User: A tryptophan sits in a strand at this site on the target, a Zn-ribbon domain-containing OB-fold protein. How does a 93-residue minibinder engage that surface?

Target: MTTQYQKPTPEINDENRAFWEGCRQGELRVQKCSNCGHIRHLSPACPQCLKAEHEWVAASGRGTVYSWIVVHQRYNRAFEEDLPYNVTIVELDEGPRMVTSLVDVENQDIKAGKPVEVVFDRVTEEITLPKFKRIG

Starting binder: QTFYVSVNDVEMMRRILEYGRERGARVIFYAKAFSRAAYLLINRVEAILLEEPFQGAEVYIEPDDDELRLIVDLGPSEEVINVYILGSDDDDQ

A model of the two together, with the target as the first chain:
């Protein structure tokens, strides 16, 4: 069965391709600065030393809920079946923060500080989204 | 109370949301529906609300004819703060 995914998808480019390929393979990747070792998420330069050179490394896929909001919108009809939805910041164990969605939890039950782990949602042939679920 | 704010003045939008939270008010942002300013407003307000102290906020985004209303409930007060977004149709390009 194919259900056409109508929500916006990320644009894949030379800077982020390795990240999205990792997601497609079930691996959450982060950037490790080649100069100072600082770990970042989808950023063109290291926030510690401003060098661009980095390597992609596998992250644990675990983190904690940092913040969230719940969106009730009647503006973009592509989201109609997923309303209300959460927009959640997860702080990865490695340090970086990611904007994502929590699954398998009711929006009213989301709480800061709860441990979460990545799950991958293949939404098109090309795009697999990293989403997070609570651990436990 | 009513404010008129450029969609590019993110710090003023933050200050108004902080003011609303301190009062437990409902903050309503108005922009021209389906405009660049409406798109920027939604993204920028959501980004602000993902920061402390706004975590867990509920946001309502409702078109009404040619007007977008972005409604943020910040507490139990009946007070409403209205924010009209200036330059909502490419006026300050």
């Amino acid at each position: 069965m194919t259900t056409q995914y109508q929500k916006p998808t990320p644009e894949i480019n030379d800077e982020n391709r390795a990240f999205w390929e990792g997601c497609r393979q079930g691996e959450l990747r982060v950037q490790k600065c080649s100069n100072c070792g600082h770990i970042r998420h989808l950023s063109p330069a290291c926030p510690q030393c401003l060098k661009a050179e980095h390597e992609w490394v596998a992250a644990s896929g675990r983190g904690t809920v940092y913040s969230w909001i719940v969106v009730h919108q009647r503006y973009n009809r592509a989201f109609e079946e997923d309303l209300p939805y959460n927009v959640t910041i997860v702080e990865l164990d490695e340090g970086p923060r990611m904007v994502t969605s929590l699954v398998d939890v009711e929006n009213q039950d989301i709480k800061a500080g709860k441990p979460v782990e990545v799950v991958f949602d293949r939404v098109t042939e090309e795009i697999t989204l990293p989403k997070f679920k609570r651990i436990g | 109370q009513t404010f008129y704010v450029s969609v590019n003045d993110v710090e003023m939008m933050r200050r108004i949301l902080e003011y609303g939270r301190e009062r437990g008010a409902r903050v309503i942002f108005y922009a021209k529906a389906f405009s660049r300013a409406a798109y920027l407003l939604i993204n920028r307000v959501e980004a602000i609300l993902l920061e402390e102290p706004f975590q867990g906020a509920e946001v309502y985004i409702e078109p009404d004819d040619d007007e977008l209303r972005l409604i943020v409930d910040l507490g139990p007060s009946e007070e409403v703060i209205n924010v009209y977004i200036l330059g909502s149709d490419d006026d300050d390009q």

Reply: All structures and binding changes here are computed predictions, not observations. Binder residues 56 to 61 make backbone hydrogen bonds along the target from that tryptophan, Trp68, to Arg74. From the binder's second helix, Leu50 nestles against target Trp68, Ile69, Val87 and Ile89, while several other binder residues gather around target Tyr75. Each variant builds on the reference, the best design so far.

User: Any binding penalty from arginine in place of Leu50?

Reply: Yes, a large predicted penalty. No reliable bound structure emerges, but the target surface around this position is mostly hydrophobic, and burying a charge there is presumably costly.

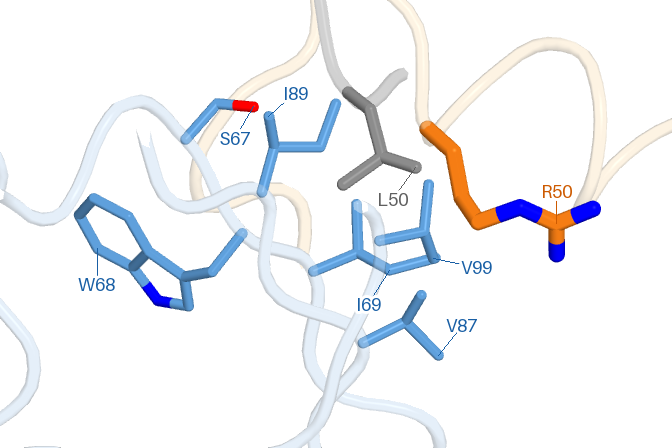
Arginine (orange) in place of Leu50 (gray), with target residues including Trp68, Ile69 and Ile89 in blue. Only one of the repeated predictions is pictured each time, with dashes for its possible hydrogen bonds; the text follows the consensus of the predictions, so the two can differ.

User: Is it true that tyrosine in place of Glu51 and proline in place of Ala57 would leave binding unaffected?

Reply: No, predicted binding rises sharply, and this becomes the reference. On the helix, Glu51 only grazes target Ser67, whereas tyrosine rests against target Ile89. In the following loop, proline keeps alanine's backbone bond to target Val70 and adds contact with Ile69. Binder Leu49 and Pro53 also gain contacts, though Phe34 and Ile42 leave target Tyr75. Better hydrophobic coverage plausibly helps, but neither change can be credited alone.

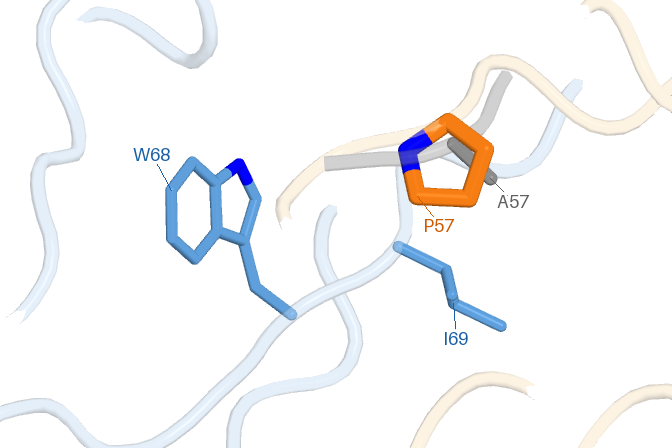
Proline in place of Ala57, beside target Trp68 and Ile69.

User: How would binding shift if the binder took on isoleucine in place of Val59 and glycine in place of Glu62?

Reply: It would likely weaken greatly, with no dependable placement on the target. In the reference's third strand, Val59 makes backbone bonds to target Val70 and His72, and Glu62 touches target Arg74. Extra bulk or glycine's flexibility might upset that pairing.

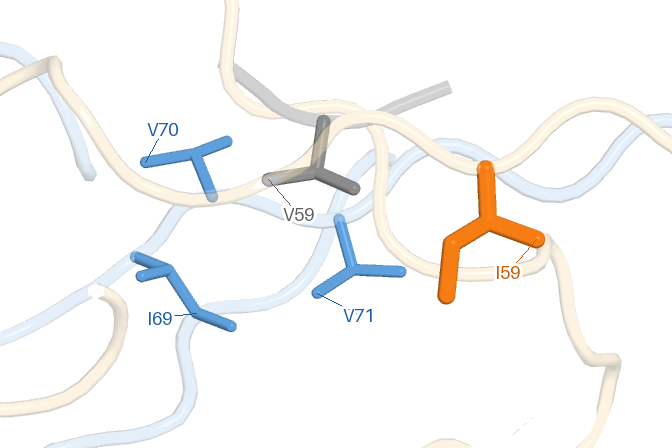
Isoleucine in place of Val59, overlaid on the reference pose near target Ile69, Val70 and Val71.

User: Predict the consequence of threonine in place of Glu58 for target engagement.

Reply: Probably weaker engagement. From the pairing strand, Glu58 lies against target Val70 and hydrogen-bonds to His72. Threonine touches the histidine but loses both the bond and the valine contact, perhaps because it is too short.

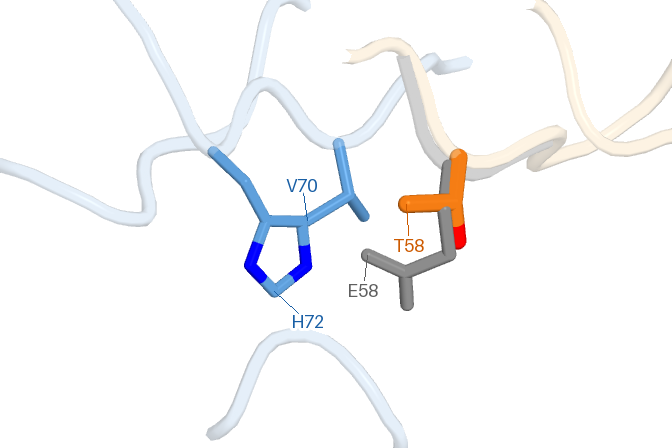
Threonine in place of Glu58, with target Val70 and His72.

User: Any binding penalty from methionine in place of Leu49 and isoleucine in place of Leu50?

Reply: Yes, a heavy one is predicted. Methionine retains Leu49's contact with target Ile69, while position 50 trades target Trp68 for Val99. Binder Phe54 gains a backbone bond to target Trp68. Isoleucine branches closer to the backbone and may fit this helix position less well, though the two changes are not separated.

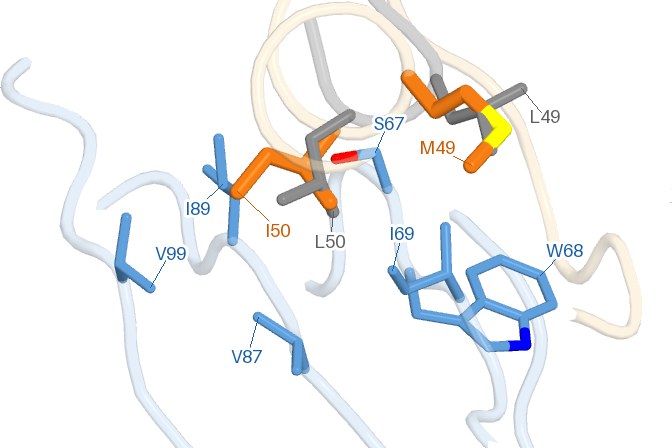
Methionine in place of Leu49 and isoleucine in place of Leu50, near target Trp68, Ile69 and Val99.

User: Is it true that isoleucine in place of Glu58 and aspartate in place of Ile61 would leave binding unaffected?

Reply: No, predicted binding drops steeply, and the bound arrangement is uncertain. Isoleucine cannot reproduce Glu58's side-chain bond to target His72. Ile61 pairs with that histidine's backbone and leans on target Tyr75, so aspartate would put a charge at a nonpolar contact. Either could hurt.

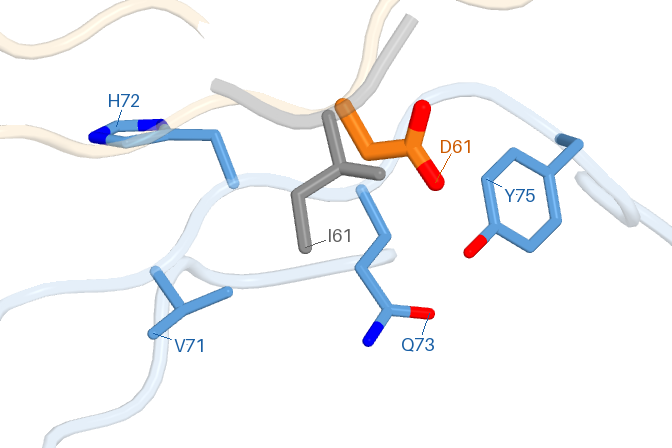
Aspartate in place of Ile61, overlaid on the reference pose near target His72 and Tyr75.

User: How would binding shift with glutamine in place of Glu62?

Reply: It would probably not shift, so the reference stays. Glutamate touches target Arg74, whereas glutamine contacts and hydrogen-bonds to target Gln73. Other contacts appear nearby, but binder Ile61 loses its backbone bond to target His72, so gains and losses may cancel.

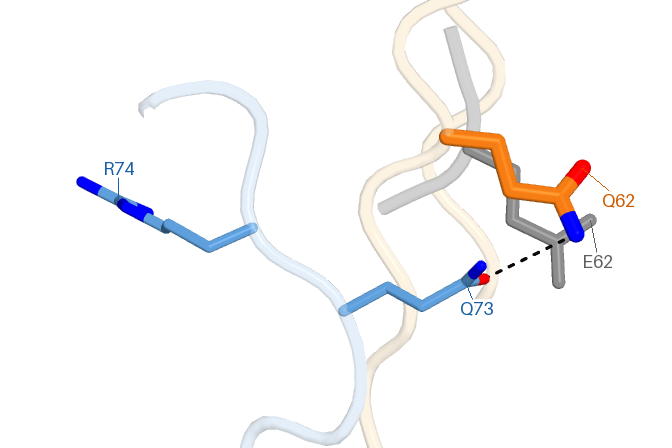
Glutamine in place of Glu62, with target Gln73 and Arg74.

User: Predict the consequence of lysine in place of Leu50 and aspartate in place of Glu58.

Reply: Probably far weaker engagement, without a trustworthy complex to inspect. Lysine would bring a charge to leucine's hydrophobic patch, and the shorter aspartate may fail to reach target His72.

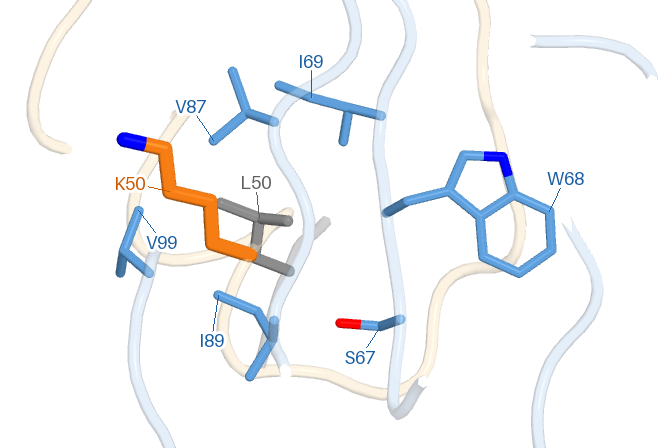
Lysine in place of Leu50, near target Trp68, Ile69, Val87 and Ile89.

User: Any binding penalty from serine in place of Ile61 and tryptophan in place of Glu62?

Reply: Yes, a severe predicted penalty, and the binder finds no clear seat. Serine would offer target Tyr75 much less surface than isoleucine does, while tryptophan might crowd the spot beside target Arg74 that glutamate occupies.

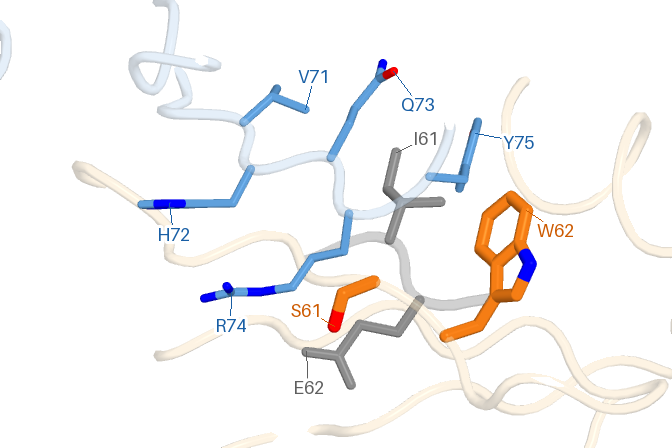
Serine in place of Ile61 and tryptophan in place of Glu62, overlaid on the reference pose along target Val71 to Tyr75.

User: Is it true that alanine in place of Leu50 and phenylalanine in place of Tyr51 would leave binding unaffected?

Reply: No, binding is expected to fall a long way, with no reliable structure. Alanine probably leaves much of leucine's patch uncovered. Phenylalanine keeps the ring that meets target Ile89 but lacks the hydroxyl, whose separate contribution is unknown.

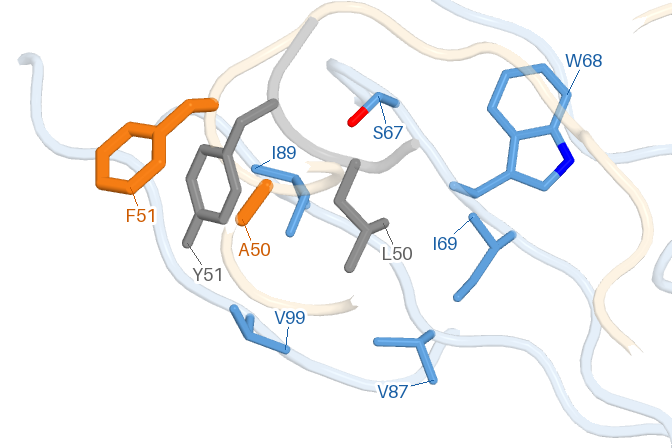
Alanine in place of Leu50 and phenylalanine in place of Tyr51, near target Ile69, Val87 and Ile89.

User: How would binding shift with histidine in place of Pro53 and alanine in place of Tyr60?

Reply: It would likely weaken greatly. In the reference, the loop's Pro53 rests on target Tyr66 and Ser67, and the strand's Tyr60 on target His72. Removing the tyrosine ring or reshaping the loop could be responsible, but the variant's placement is too uncertain to tell.

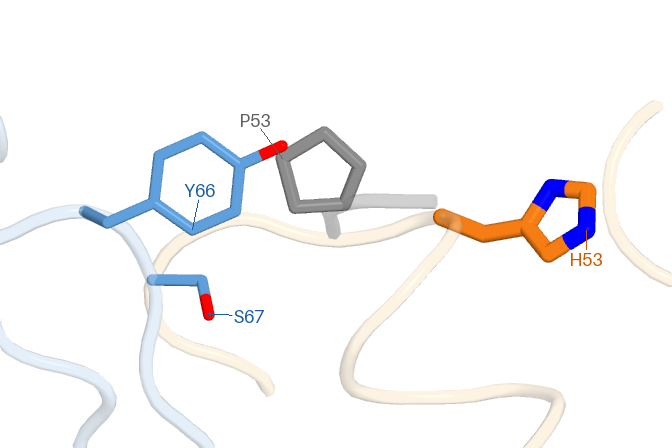
Histidine in place of Pro53, overlaid on the reference pose beside target Tyr66 and Ser67.

User: Predict the consequence of glycine in place of Pro53.

Reply: Probably stronger engagement, making this the new reference. Glycine gives up most of proline's contact with target Tyr66 and Ser67, and binder Gln55 loses its bond to that tyrosine's backbone. In exchange, binder Phe54 makes a backbone bond to target Trp68, Gln55 reaches target Ala112, and Glu58 settles against target His72. A more flexible loop may let these neighbors fit better.

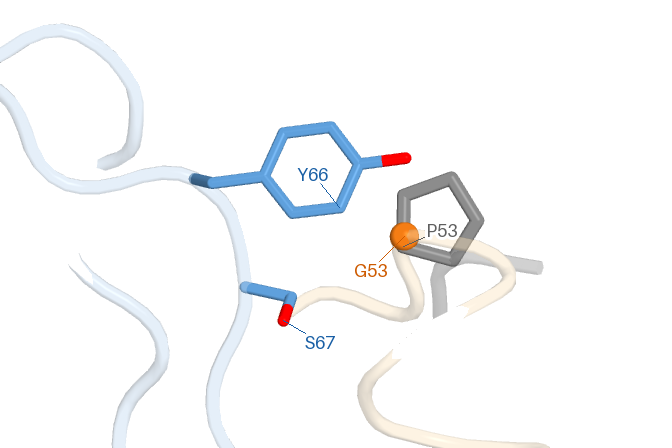
Glycine in place of Pro53, with target Tyr66 and Ser67.

User: Any binding penalty from glutamate in place of Pro63?

Reply: None is predicted, and no bonus either, so proline stays. It lies against target Tyr75 from the far end of the pairing strand, while glutamate hardly reaches that ring. This particular contact seems dispensable.

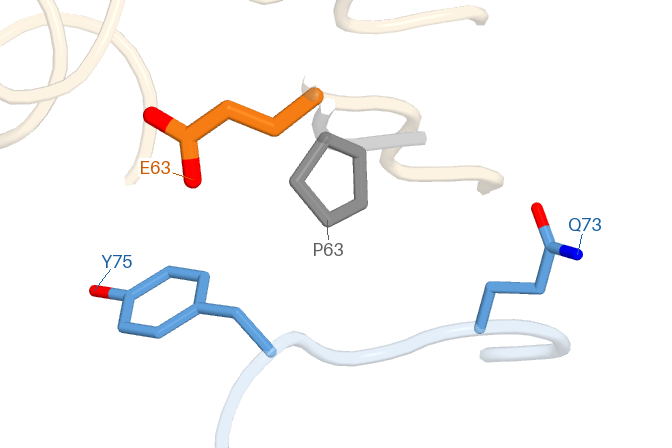
Glutamate in place of Pro63, with target Gln73 and Tyr75.

User: Is it true that tryptophans in place of both Gly53 and Phe54 would leave binding unaffected?

Reply: No, modelled binding drops sharply. Position 53 goes from almost no contact to touching target Tyr66, Ile89 and Arg97, and position 54 keeps its backbone bond to target Trp68. The contacts don't explain the loss, though two bulky rings might strain the loop.

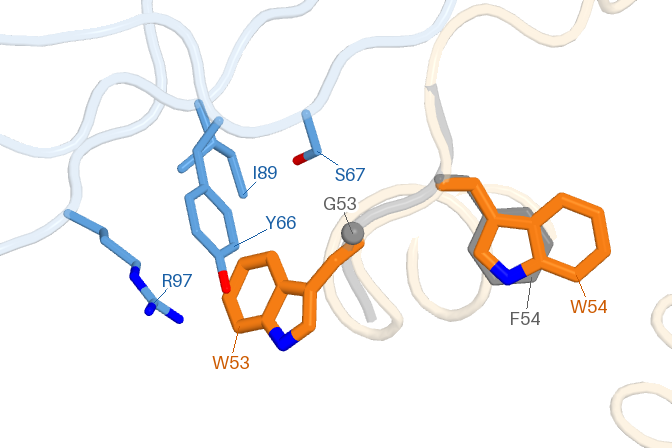
Tryptophans in place of Gly53 and Phe54, near target Tyr66, Ile89 and Arg97.

User: How would binding shift with phenylalanine in place of Glu46 and tyrosine in place of Phe54?

Reply: It would probably strengthen, and both changes enter the reference. On the helix, Glu46 touches target Ile69, whereas phenylalanine covers both Ile69 and Val71. Tyr54 preserves the backbone bond to target Trp68. Target Arg74 also gains a backbone bond from binder Ile61 and contact with Pro63. A ring plausibly suits those two aliphatic target residues better than a carboxylate does, although tyrosine may contribute too.

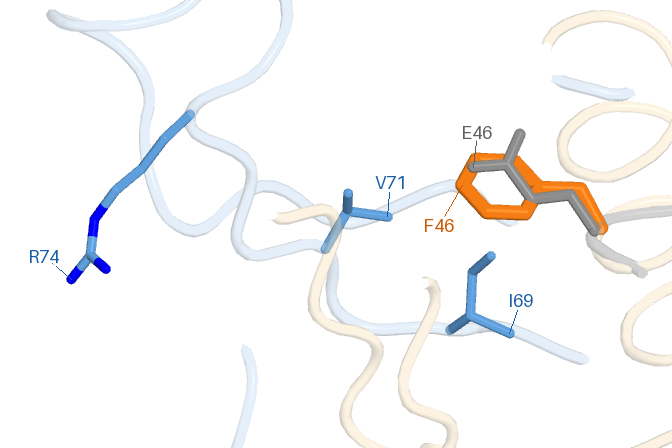
Phenylalanine in place of Glu46, with target Ile69, Val71 and Arg74.

User: Predict the consequence of alanine in place of Tyr51 and tryptophan in place of Pro63.

Reply: Probably no change in engagement, so neither is kept. Alanine retains a backbone bond to target Tyr66 but gives up Ile89 and Val99. Where proline touches target Arg74 and Tyr75, tryptophan also reaches Thr3, Gln4, Tyr5 and Gln73, and makes backbone bonds to Arg74 and Asn76. Binder Phe34 switches from target Tyr75 to Tyr5. Gains at one end may offset losses at the other.

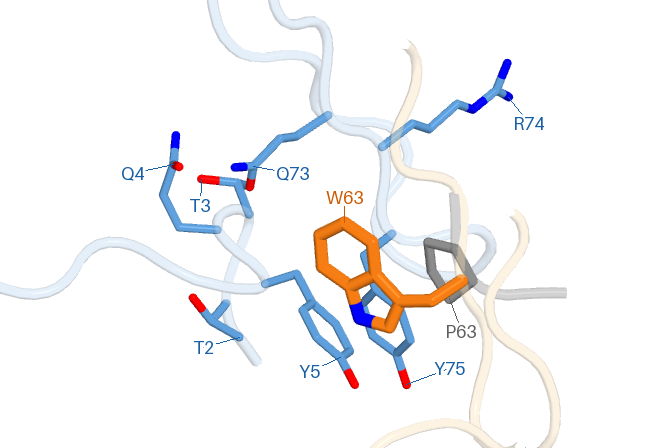
Tryptophan in place of Pro63, with the reference binder overlaid on the new pose near target Tyr5, Arg74 and Tyr75.

User: Any binding penalty from phenylalanine in place of Leu50?

Reply: Yes, a large computed penalty. The ring still meets target Ile69, Val87 and Ile89, but leucine's contact with Trp68 and backbone bond to Ser67 disappear. Neighboring binder Tyr51 also loses target Tyr66, Ile89 and Val99. Shape appears to matter here as well as hydrophobicity.

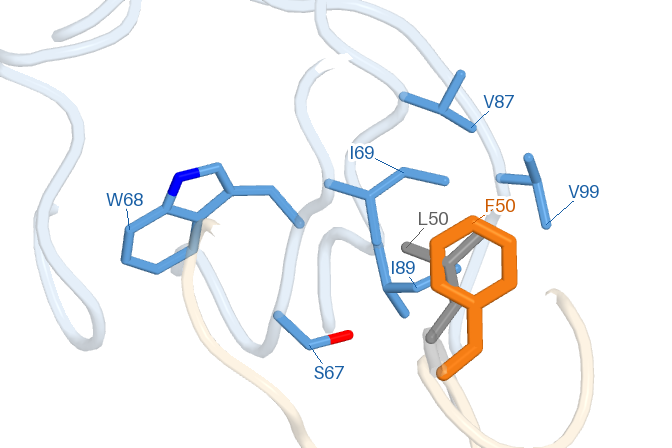
Phenylalanine in place of Leu50, near target Ser67, Trp68, Ile69 and Ile89.

User: Is it true that methionine in place of Gln55 and serine in place of Ile61 would leave binding unaffected?

Reply: No, predicted binding drops. In the loop, methionine keeps glutamine's contacts with target Trp68 and Ala112. Serine loses isoleucine's backbone bonds to target His72 and Arg74 and most of its contact with Gln73 and Tyr75, and binder Pro63 parts from Arg74. That points toward serine loosening the strand, without isolating its effect.

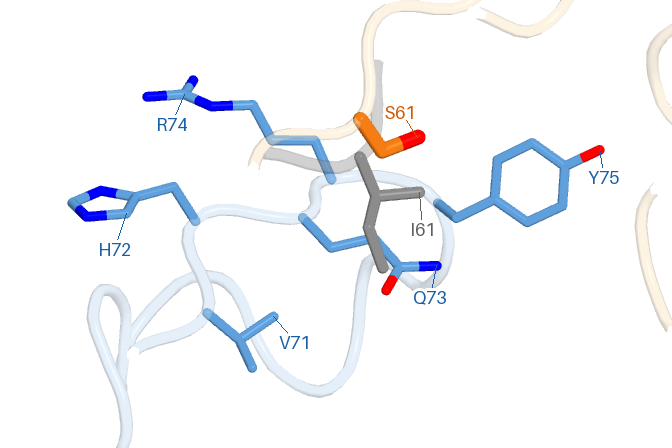
Serine in place of Ile61, along target Val71 to Tyr75.

User: Which design comes out best, and what does this target want from a binder?

Reply: The best is the current reference: QTFYVSVNDVEMMRRILEYGRERGARVIFYAKAFSRAAYLLINRVFAILLYEGYQGPEVYIEPDDDELRLIVDLGPSEEVINVYILGSDDDDQ

It carries phenylalanine in place of Glu46, tyrosine in place of Glu51, glycine in place of Pro53, tyrosine in place of Phe54 and proline in place of Ala57. Its predicted binding is far better than the starting design's, and its interface is modelled with confidence.

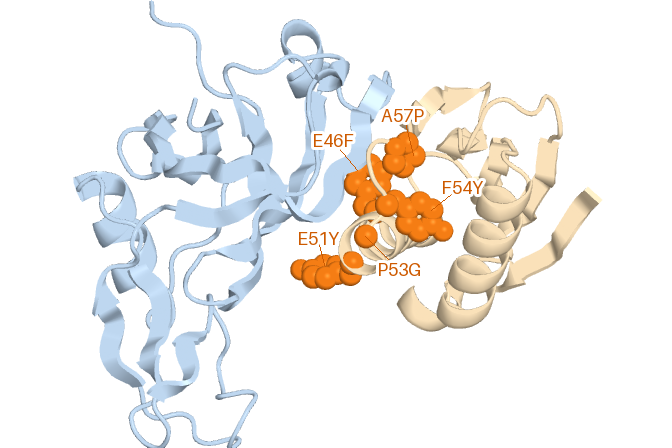
The whole final complex, with the target pale blue, the binder pale orange and side chains that differ from the start as orange spheres.

The predictions favor a loop and strand that pair with the target's backbone from Trp68 to Arg74, backed by a helix covering the adjacent hydrophobic patch. On that helix they favor leucine specifically at binder position 50, flanked by aromatic rings at 46, over target Ile69 and Val71, and at 51, over target Ile89 and Val99. In the loop they favor glycine at 53, with tyrosine at 54 and proline at 57. Of the five retained changes, only glycine shows its benefit alone.

Along the binder's strand, they favor glutamate at 58 for its bond to target His72, keeping Val59 and Tyr60, and hydrophobic isoleucine at 61 against target Tyr75. Glutamine at 62 and glutamate at 63 are tolerated.

They argue against charge or a different shape at 50 and a short side chain at 58. Paired changes also suggest avoiding small polar residues at 61 and tryptophans at 53 and 54. Extra contacts alone do not ensure better predicted binding.